# Interface Changes in a Minibinder Against a Bacterial ABM Domain-Containing Protein

The starting design was a 91-residue minibinder that lay against a bacterial ABM domain-containing protein through two helices, a strand and a trailing loop. All structures and binding outcomes described here came from computation, not measurement.

Target sequence: MIVLTGILRCATQAEADIVRRLLPEHTRLTHAETGCLAFEVTVTDDPLIWRVEEQFSDRETFAAHQQRTRASAWGEATRAIVREYEITEVNAE

Starting binder sequence: DAAAALAALSPKERRQYYRDLAGALKYAAREMRKAGYSKREIRKAKRFIRRLYAQLLQKMPPKEIARTVNKYLRAALKGNVTTLGKKNVFQ

The two are predicted to dock like this:
Amino acid sequence: MIVLTGILRCATQAEADIVRRLLPEHTRLTHAETGCLAFEVTVTDDPLIWRVEEQFSDRETFAAHQQRTRASAWGEATRAIVREYEITEVNAE
Amino acid sequence: DAAAALAALSPKERRQYYRDLAGALKYAAREMRKAGYSKREIRKAKRFIRRLYAQLLQKMPPKEIARTVNKYLRAALKGNVTTLGKKNVFQ
Repeated sequence: MIVLTGILRCATQAEADIVRRLLPEHTRLTHAETGCLAFEVTVTDDPLIWRVEEQFSDRETFAAHQQRTRASAWGEATRAIVREYEITEVNAE
Repeated sequence: DAAAALAALSPKERRQYYRDLAGALKYAAREMRKAGYSKREIRKAKRFIRRLYAQLLQKMPPKEIARTVNKYLRAALKGNVTTLGKKNVFQ
């Protein structure tokens, strides 16, 4: 299982507005991916800071998600937004 | 749509779902307390487990959820975790 945790750090309200506008469809499409076990992006008490928590079944399904996301409307519009992530792999036998 | 998936369960399936979820929460809390995690850290882990259970209902039956989550939860608590990196690249 691949686990991604962290934040989107918006520099401006305009960046946060982009996240708010595009996140619902991005979340819907991400949940529809075969390898997506969980995906959630939620605003914190700071309207510029968004908590990100994601789980994917394996490295291949996570890479496929990144490929789709990079090419999506979400990926294009949010590309400049600062990301502070940690990515770990939980190896179950 | 997790609420719709939960509503679609039979009474037997719903009881199984809540029994398995309760077991996972108790196991995680007990093992994390033994390992010295704070109450705040344990609350965060419980929210994570609840979300994972709810979102997986859209993809698999309750028995399969319990097997999947318990496998990864045990691995994580044993320290079978590899850091792959810290990224500025968007996900």

On the binder's third helix, Arg51 formed salt bridges with target Glu40 and Glu53, while Leu52 and Leu56 rested on target Leu37. On the fourth helix, Tyr72 sat against target Met1, Val90 and Ala92. Binder residues 80 to 87 ran alongside target residues 85 to 91, joined to them by backbone hydrogen bonds.

Each step applied one or more swaps to the incumbent, the best binder up to that point.

## Step 1: F48K, Q55R, N80K and L84V

For the variant carrying F48K, Q55R, N80K and L84V, predicted affinity fell far below that of the starting design, which remained the incumbent. Binder Phe48 had leaned on target Gln55, the binder's own Gln55 had hydrogen-bonded to target His31 and the Phe39 backbone, and binder Asn80 and Leu84 had joined the backbone pairing. The variant could not be placed reliably, and no single swap could be blamed.

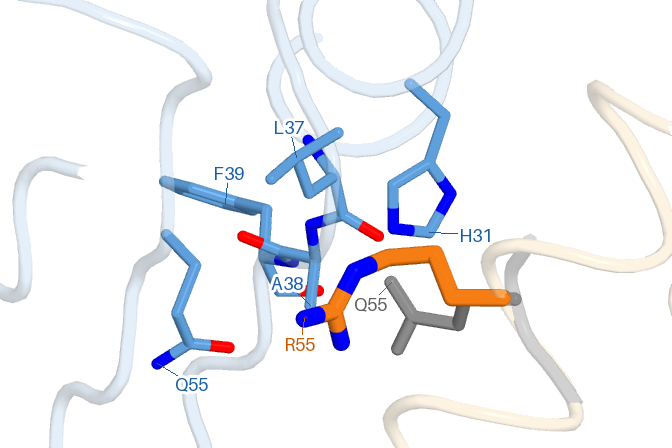
Q55R laid onto the earlier pose near target His31, Ala38 and Phe39, with the old side chain gray, the new one orange and target residues blue. Throughout, dashed lines are the polar contacts of just the one model drawn; a bond that most other predictions lack is treated as absent in the text.

## Step 2: K87G

Once K87G was in the sequence, predicted affinity was higher, and the swap was kept. This loop position lost its side-chain contact with target Ile87 but retained its backbone hydrogen bond to target Tyr85. Binder Asn88 newly engaged target Arg83, and binder Val89 settled against target Tyr85. Glycine's flexibility may have let the loop follow the target more closely.

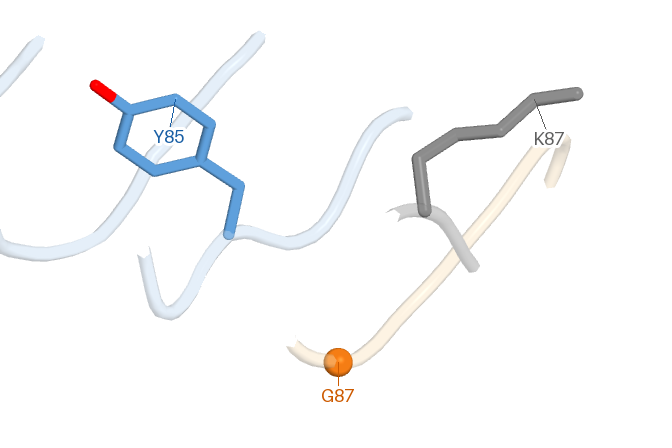
K87G beside target Tyr85, with the old binder laid onto the new pose.

## Step 3: Q55M and Y72F

Together, Q55M and Y72F were predicted to be a large setback, and they were discarded. Both removed polar groups from the binder's helices: the amide that bonded to target His31 and Phe39, and the hydroxyl of the ring lying against target Met1, Val90 and Ala92. No dependable pose emerged, and their effects could not be separated.

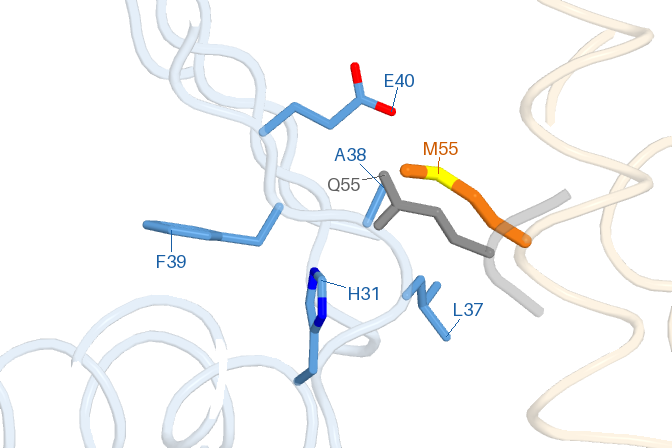
Q55M near target His31, Ala38, Phe39 and Glu40.

## Step 4: D1S, Q55M, M60F and V89I

With D1S, Q55M, M60F and V89I, computed affinity rose relative to the incumbent, and all four were carried forward. Binder Ser1 grazed target Glu40, whereas aspartate had made no lasting contact. Binder Met55 traded glutamine's hydrogen bonds for packing across target Ala38, Phe39, Glu40 and Glu53, while binder Gln58 took over the bond to target His31.

In the binder's loops, Phe60 reached target Leu37, which methionine had not, and Ile89 added target Ile87 to its contact with Tyr85. Binder Phe48 and Leu52 lost some packing. The added nonpolar contact plausibly outweighed those losses, although the credit belonged to the group.

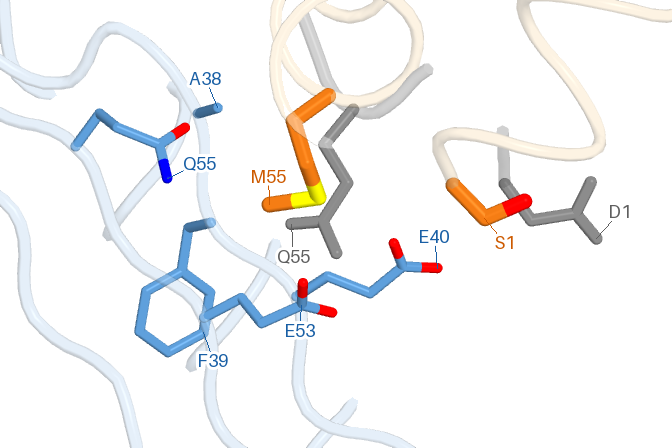
Q55M and D1S near target Ala38, Phe39, Glu40 and Glu53, with the old binder laid onto the new pose.

## Step 5: Y72F

Once Y72F was introduced alone, expected affinity was lower, so tyrosine stayed. The fourth-helix ring still met target Met1 and Val90, but without its hydroxyl it no longer reached Ala92. That loss, with no new contact to offset it, may explain the decline.

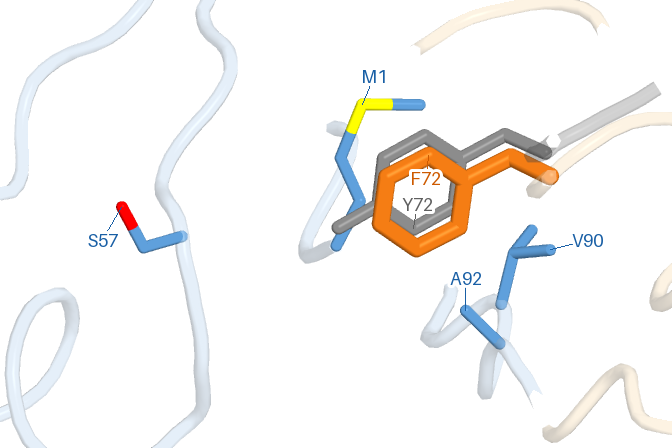
Y72F among target Met1, Ser57, Val90 and Ala92.

## Step 6: G85E and K86L

The strand swaps G85E and K86L were a severe predicted setback and were not retained. Binder Gly85 had shared a backbone hydrogen bond with target Ile87, and binder Lys86 had only brushed target Tyr85 and Glu86. The variant had no trustworthy pose. Adding an acid and removing a base near target Glu86 and Glu89 could have disfavored the pairing.

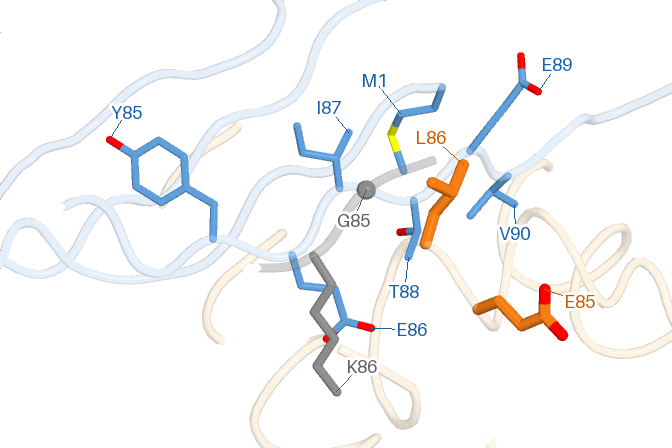
G85E and K86L laid onto the earlier pose beside target Tyr85, Glu86, Ile87 and Glu89.

## Step 7: A76L

For the A76L variant, modelled affinity fell steeply, and the incumbent stood. Ala76, on the binder's fourth helix, had made only glancing contact with target Val90, and with leucine there the complex could not be modelled with confidence. The larger side chain probably lacked room.

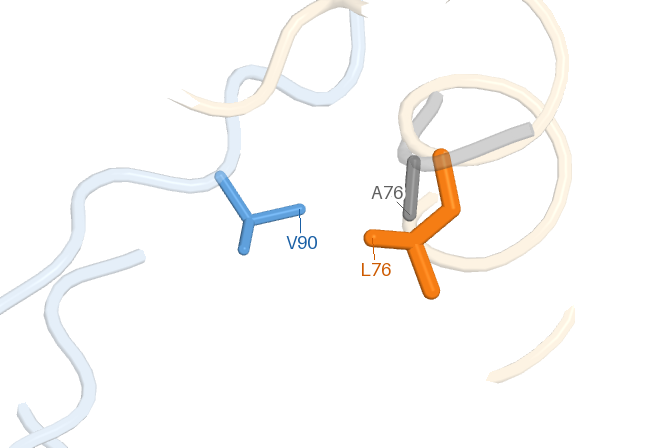
A76L next to target Val90.

## Step 8: M55V

Once M55V was in place, predicted affinity was much lower, and methionine was retained. Its long side chain had stretched from the third helix across target Ala38, Phe39, Glu40 and Glu53, whereas valine yielded no reliable pose. Valine is shorter than either methionine or glutamine and branches near the backbone, so it may have lacked reach or unsettled the helix.

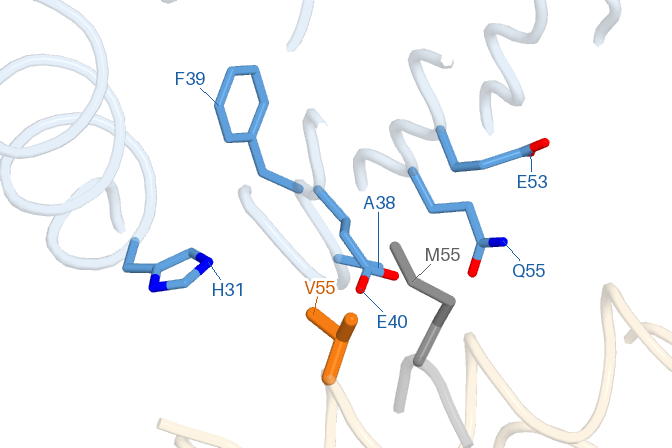
M55V facing target Ala38, Phe39, Glu40 and Glu53.

## Step 9: Q91Y

Q91Y was predicted to be an improvement and entered the incumbent. At the binder's C-terminus, glutamine had hydrogen-bonded to target Glu54 and His65 and touched Leu4, Gln66 and Tyr85. Tyrosine gave up those bonds and lay against target Leu4, Leu8, Val52, Arg83 and Tyr85, a largely nonpolar patch that likely suited its ring. The backbone of binder Ala2 also gained a hydrogen bond to target Glu40.

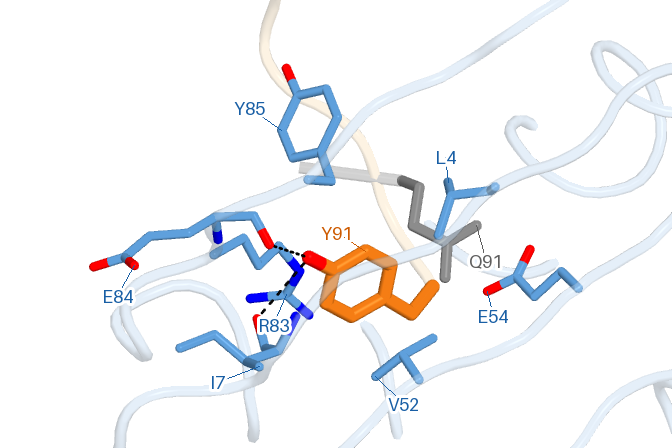
Q91Y near target Leu4, Val52, Arg83 and Tyr85, with the old binder laid onto the new pose.

## Step 10: K59P and K71L

For the variant with K59P and K71L, computed affinity dropped sharply, and neither swap was kept. Binder Lys59 had bonded to the backbone of target His31 and Cys36 and rested on Leu37, while binder Lys71 had scarcely reached target Ala92. No convincing pose remained. Proline cannot make lysine's hydrogen bonds and may have distorted the third helix, but its effect was not isolated.

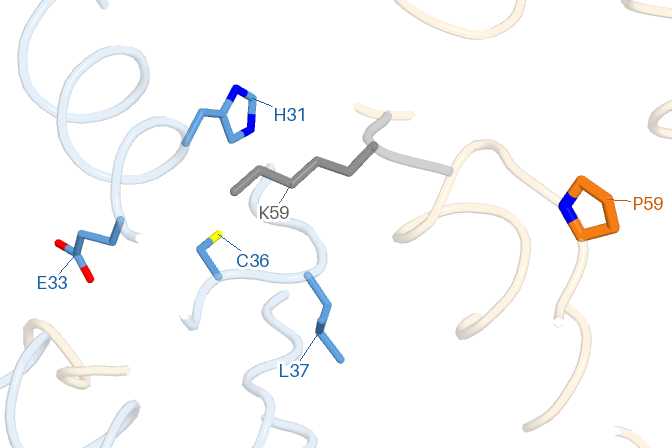
K59P laid onto the earlier pose near target His31, Glu33, Cys36 and Leu37.

## Step 11: T82S, N88S, F90Y and Y91F

Once T82S, N88S, F90Y and Y91F were in the sequence, expected affinity was far lower, and the set was dropped. Binder Thr82 had paired with the backbone of target Glu89, and binder Asn88 had by then no stable contact. The binder's Phe90 had lain against target Thr69, Arg70 and Gly75, and its Tyr91 against the patch around target Leu4. These chemically modest swaps left no reliable pose to explain the loss.

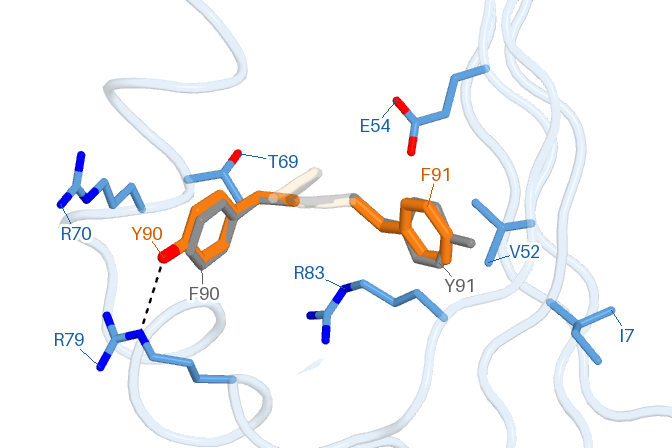
F90Y and Y91F among target Val52, Glu54, Thr69, Arg70 and Arg83.

## Step 12: I65V and Y91Q

I65V with Y91Q was a predicted improvement, and both were adopted. The restored binder Gln91 regained its hydrogen bonds to target Glu54 and His65 and touched Leu4, Phe62, Gln66 and Tyr85, while binder Lys59 lost some packing. Position 65, on the binder's fourth helix, made no persistent target contact before or after.

The new incumbent differed from that of step 4 only by I65V, which pointed to a benefit from valine that the contacts did not explain. Whether glutamine itself now surpassed tyrosine was not established.

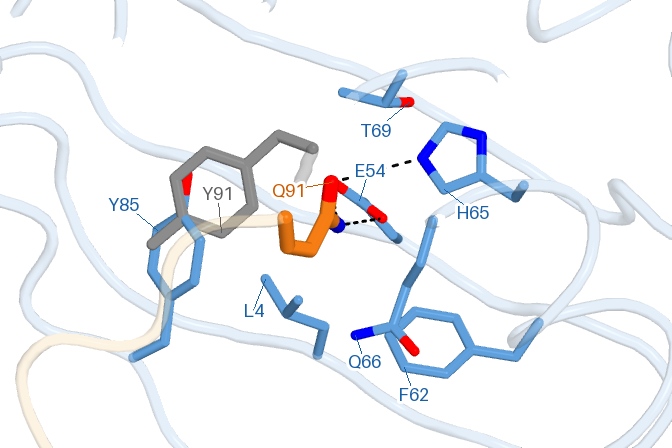
Y91Q near target Leu4, Glu54, His65 and Gln66, with the old binder laid onto the new pose.

## Step 13: F48M, Y72N, G85W and F90Y

With F48M, Y72N, G85W and F90Y, modelled affinity fell far below the incumbent's, and all were rejected. Three binder rings were altered: Phe48 on target Val3, Tyr72 on target Met1, Val90 and Ala92, and Phe90 among target Arg70, Gly75, Arg79 and Arg83. Tryptophan also added bulk where the strand paired with target Ile87. The variant's placement was uncertain, and any of these changes could have contributed.

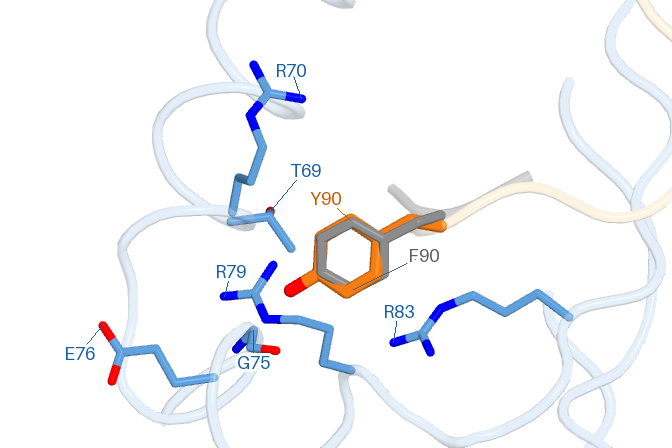
F90Y among target Arg70, Gly75, Arg79 and Arg83.

## Step 14: S1D

Once S1D restored the original N-terminal residue, predicted affinity was much lower, so serine stayed. Serine had lightly touched target Glu40, whereas aspartate brought a negative charge close to that acid. Binder Leu52, Gln58 and Tyr72 also lost interactions with target Met1, His31 and Ala92, respectively. Charge repulsion was the likely cause, perhaps shifting the binder enough to disturb distant contacts.

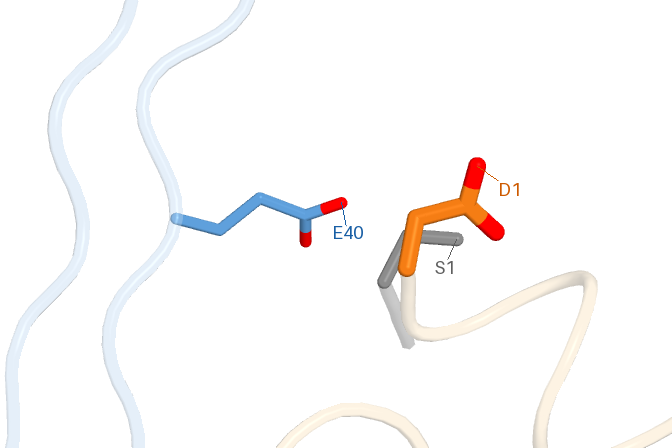
S1D beside target Glu40.

## Step 15: Y72F

Y72F, tried on the current incumbent, was predicted to be roughly a wash and was not adopted. The ring again lost target Ala92 and kept Met1 and Val90, but now also reached Val3. Binder Asn80 and Val81 gained contacts with target Asn91 and Val90, respectively, while binder Leu52 lost target Met1. These gains may have supplied the compensation missing in step 5.

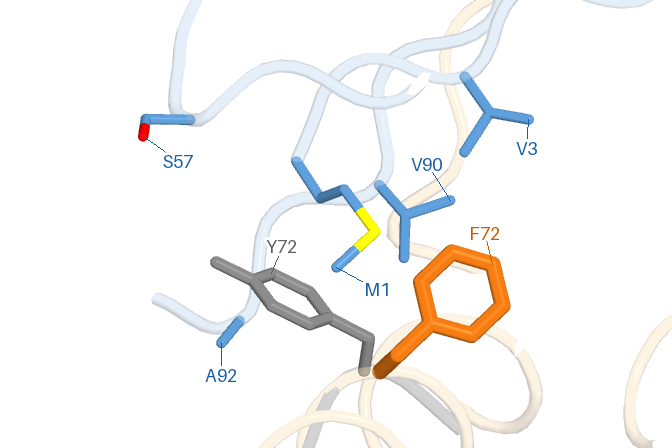
Y72F among target Met1, Val3, Val90 and Ala92.

## Step 16: M55Q, Q58K, Y72L and L84V

For the variant combining M55Q, Q58K, Y72L and L84V, computed affinity fell heavily, leaving the incumbent unchanged. On the third helix, the swaps replaced the methionine spanning target Ala38 to Glu40 and the glutamine bonded to target His31. They also shrank binder Tyr72, beside target Met1, and binder Leu84, which had touched target Arg59, Ile87 and Glu89. Lost packing was a plausible cause, but no credible pose was available to confirm it.

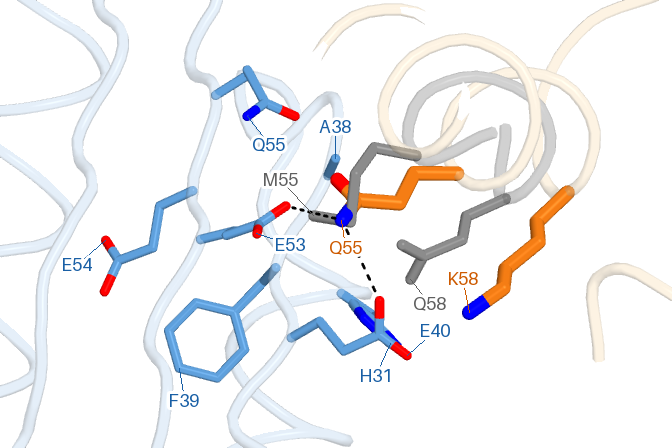
M55Q and Q58K near target His31, Ala38, Phe39 and Glu40.

## Step 17: L52A, K59T, F60W and L84I

Once L52A, K59T, F60W and L84I were present, predicted affinity was far lower, and none was kept. Binder Ala52 only skimmed target Gln55, where leucine had pressed against both it and Met1. Binder Thr59 bonded to the backbone of target Leu37 instead of Cys36, and binder Trp60 stayed on target Leu37. Binder Ile84 held target Ile87 but lost Arg59 and Glu89. Binder Gln58 lost its bond to target His31, although binder Val81 gained target Val90. Thinner packing at several sites probably added up.

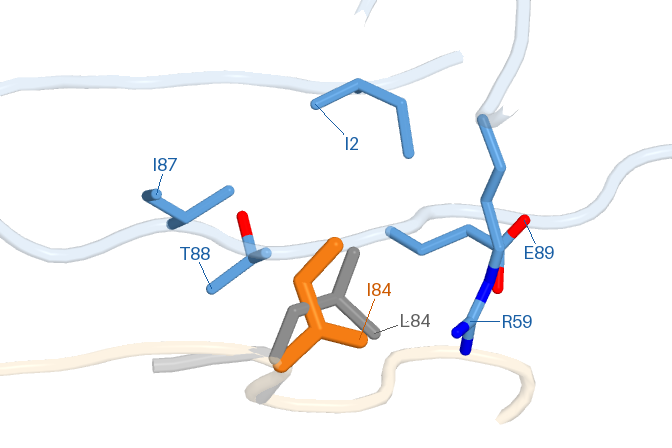
L84I near target Arg59, Ile87 and Glu89.

## The design carrying D1S, Q55M, M60F, I65V, K87G and V89I

The incumbent from step 12 was the best design overall, with a confidently modelled interface and predicted binding far better than that of the start.

Final binder sequence: SAAAALAALSPKERRQYYRDLAGALKYAAREMRKAGYSKREIRKAKRFIRRLYAMLLQKFPPKEVARTVNKYLRAALKGNVTTLGKGNIFQ

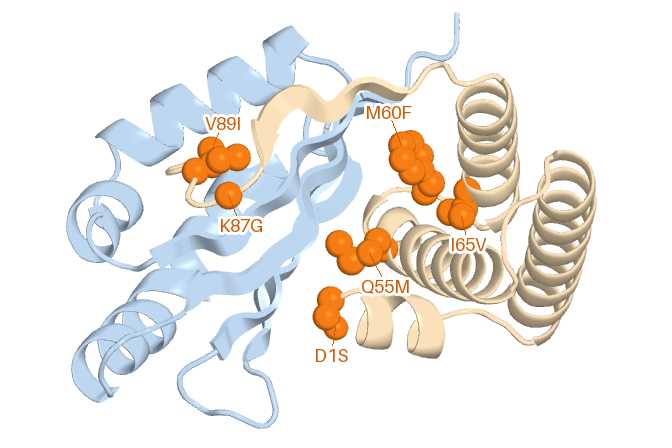
The whole final complex, with the target pale blue, the binder pale orange and side chains that differ from the start as orange spheres.

The predictions favored a binder that combined helical packing with backbone pairing along target residues 83 to 91. On the third helix, this meant a positive Arg51 facing target Glu40 and Glu53, a nonpolar Leu52, a long, flexible Met55, and hydrogen-bonding side chains at 58 and 59 for target His31 and Cys36. Hydrophobic binder residues at 56 and 60 covered target Leu37. The fourth helix did best with an aromatic ring at 72, tyrosine being the safer choice, alanine at 76 and valine at 65.

Along the binder's strand and tail, the favored design had leucine at 84, glycines at 85 and 87, and hydrophobic residues at 89 and 90. Position 91 accommodated either glutamine's hydrogen bonds or tyrosine's packing. Many of these preferences rested on contacts or grouped swaps and were therefore tentative. The clearest things to avoid, each predicted to weaken binding greatly on its own, were an acidic N-terminal residue near target Glu40, a short, branched valine at binder position 55, and the bulk of leucine at binder position 76.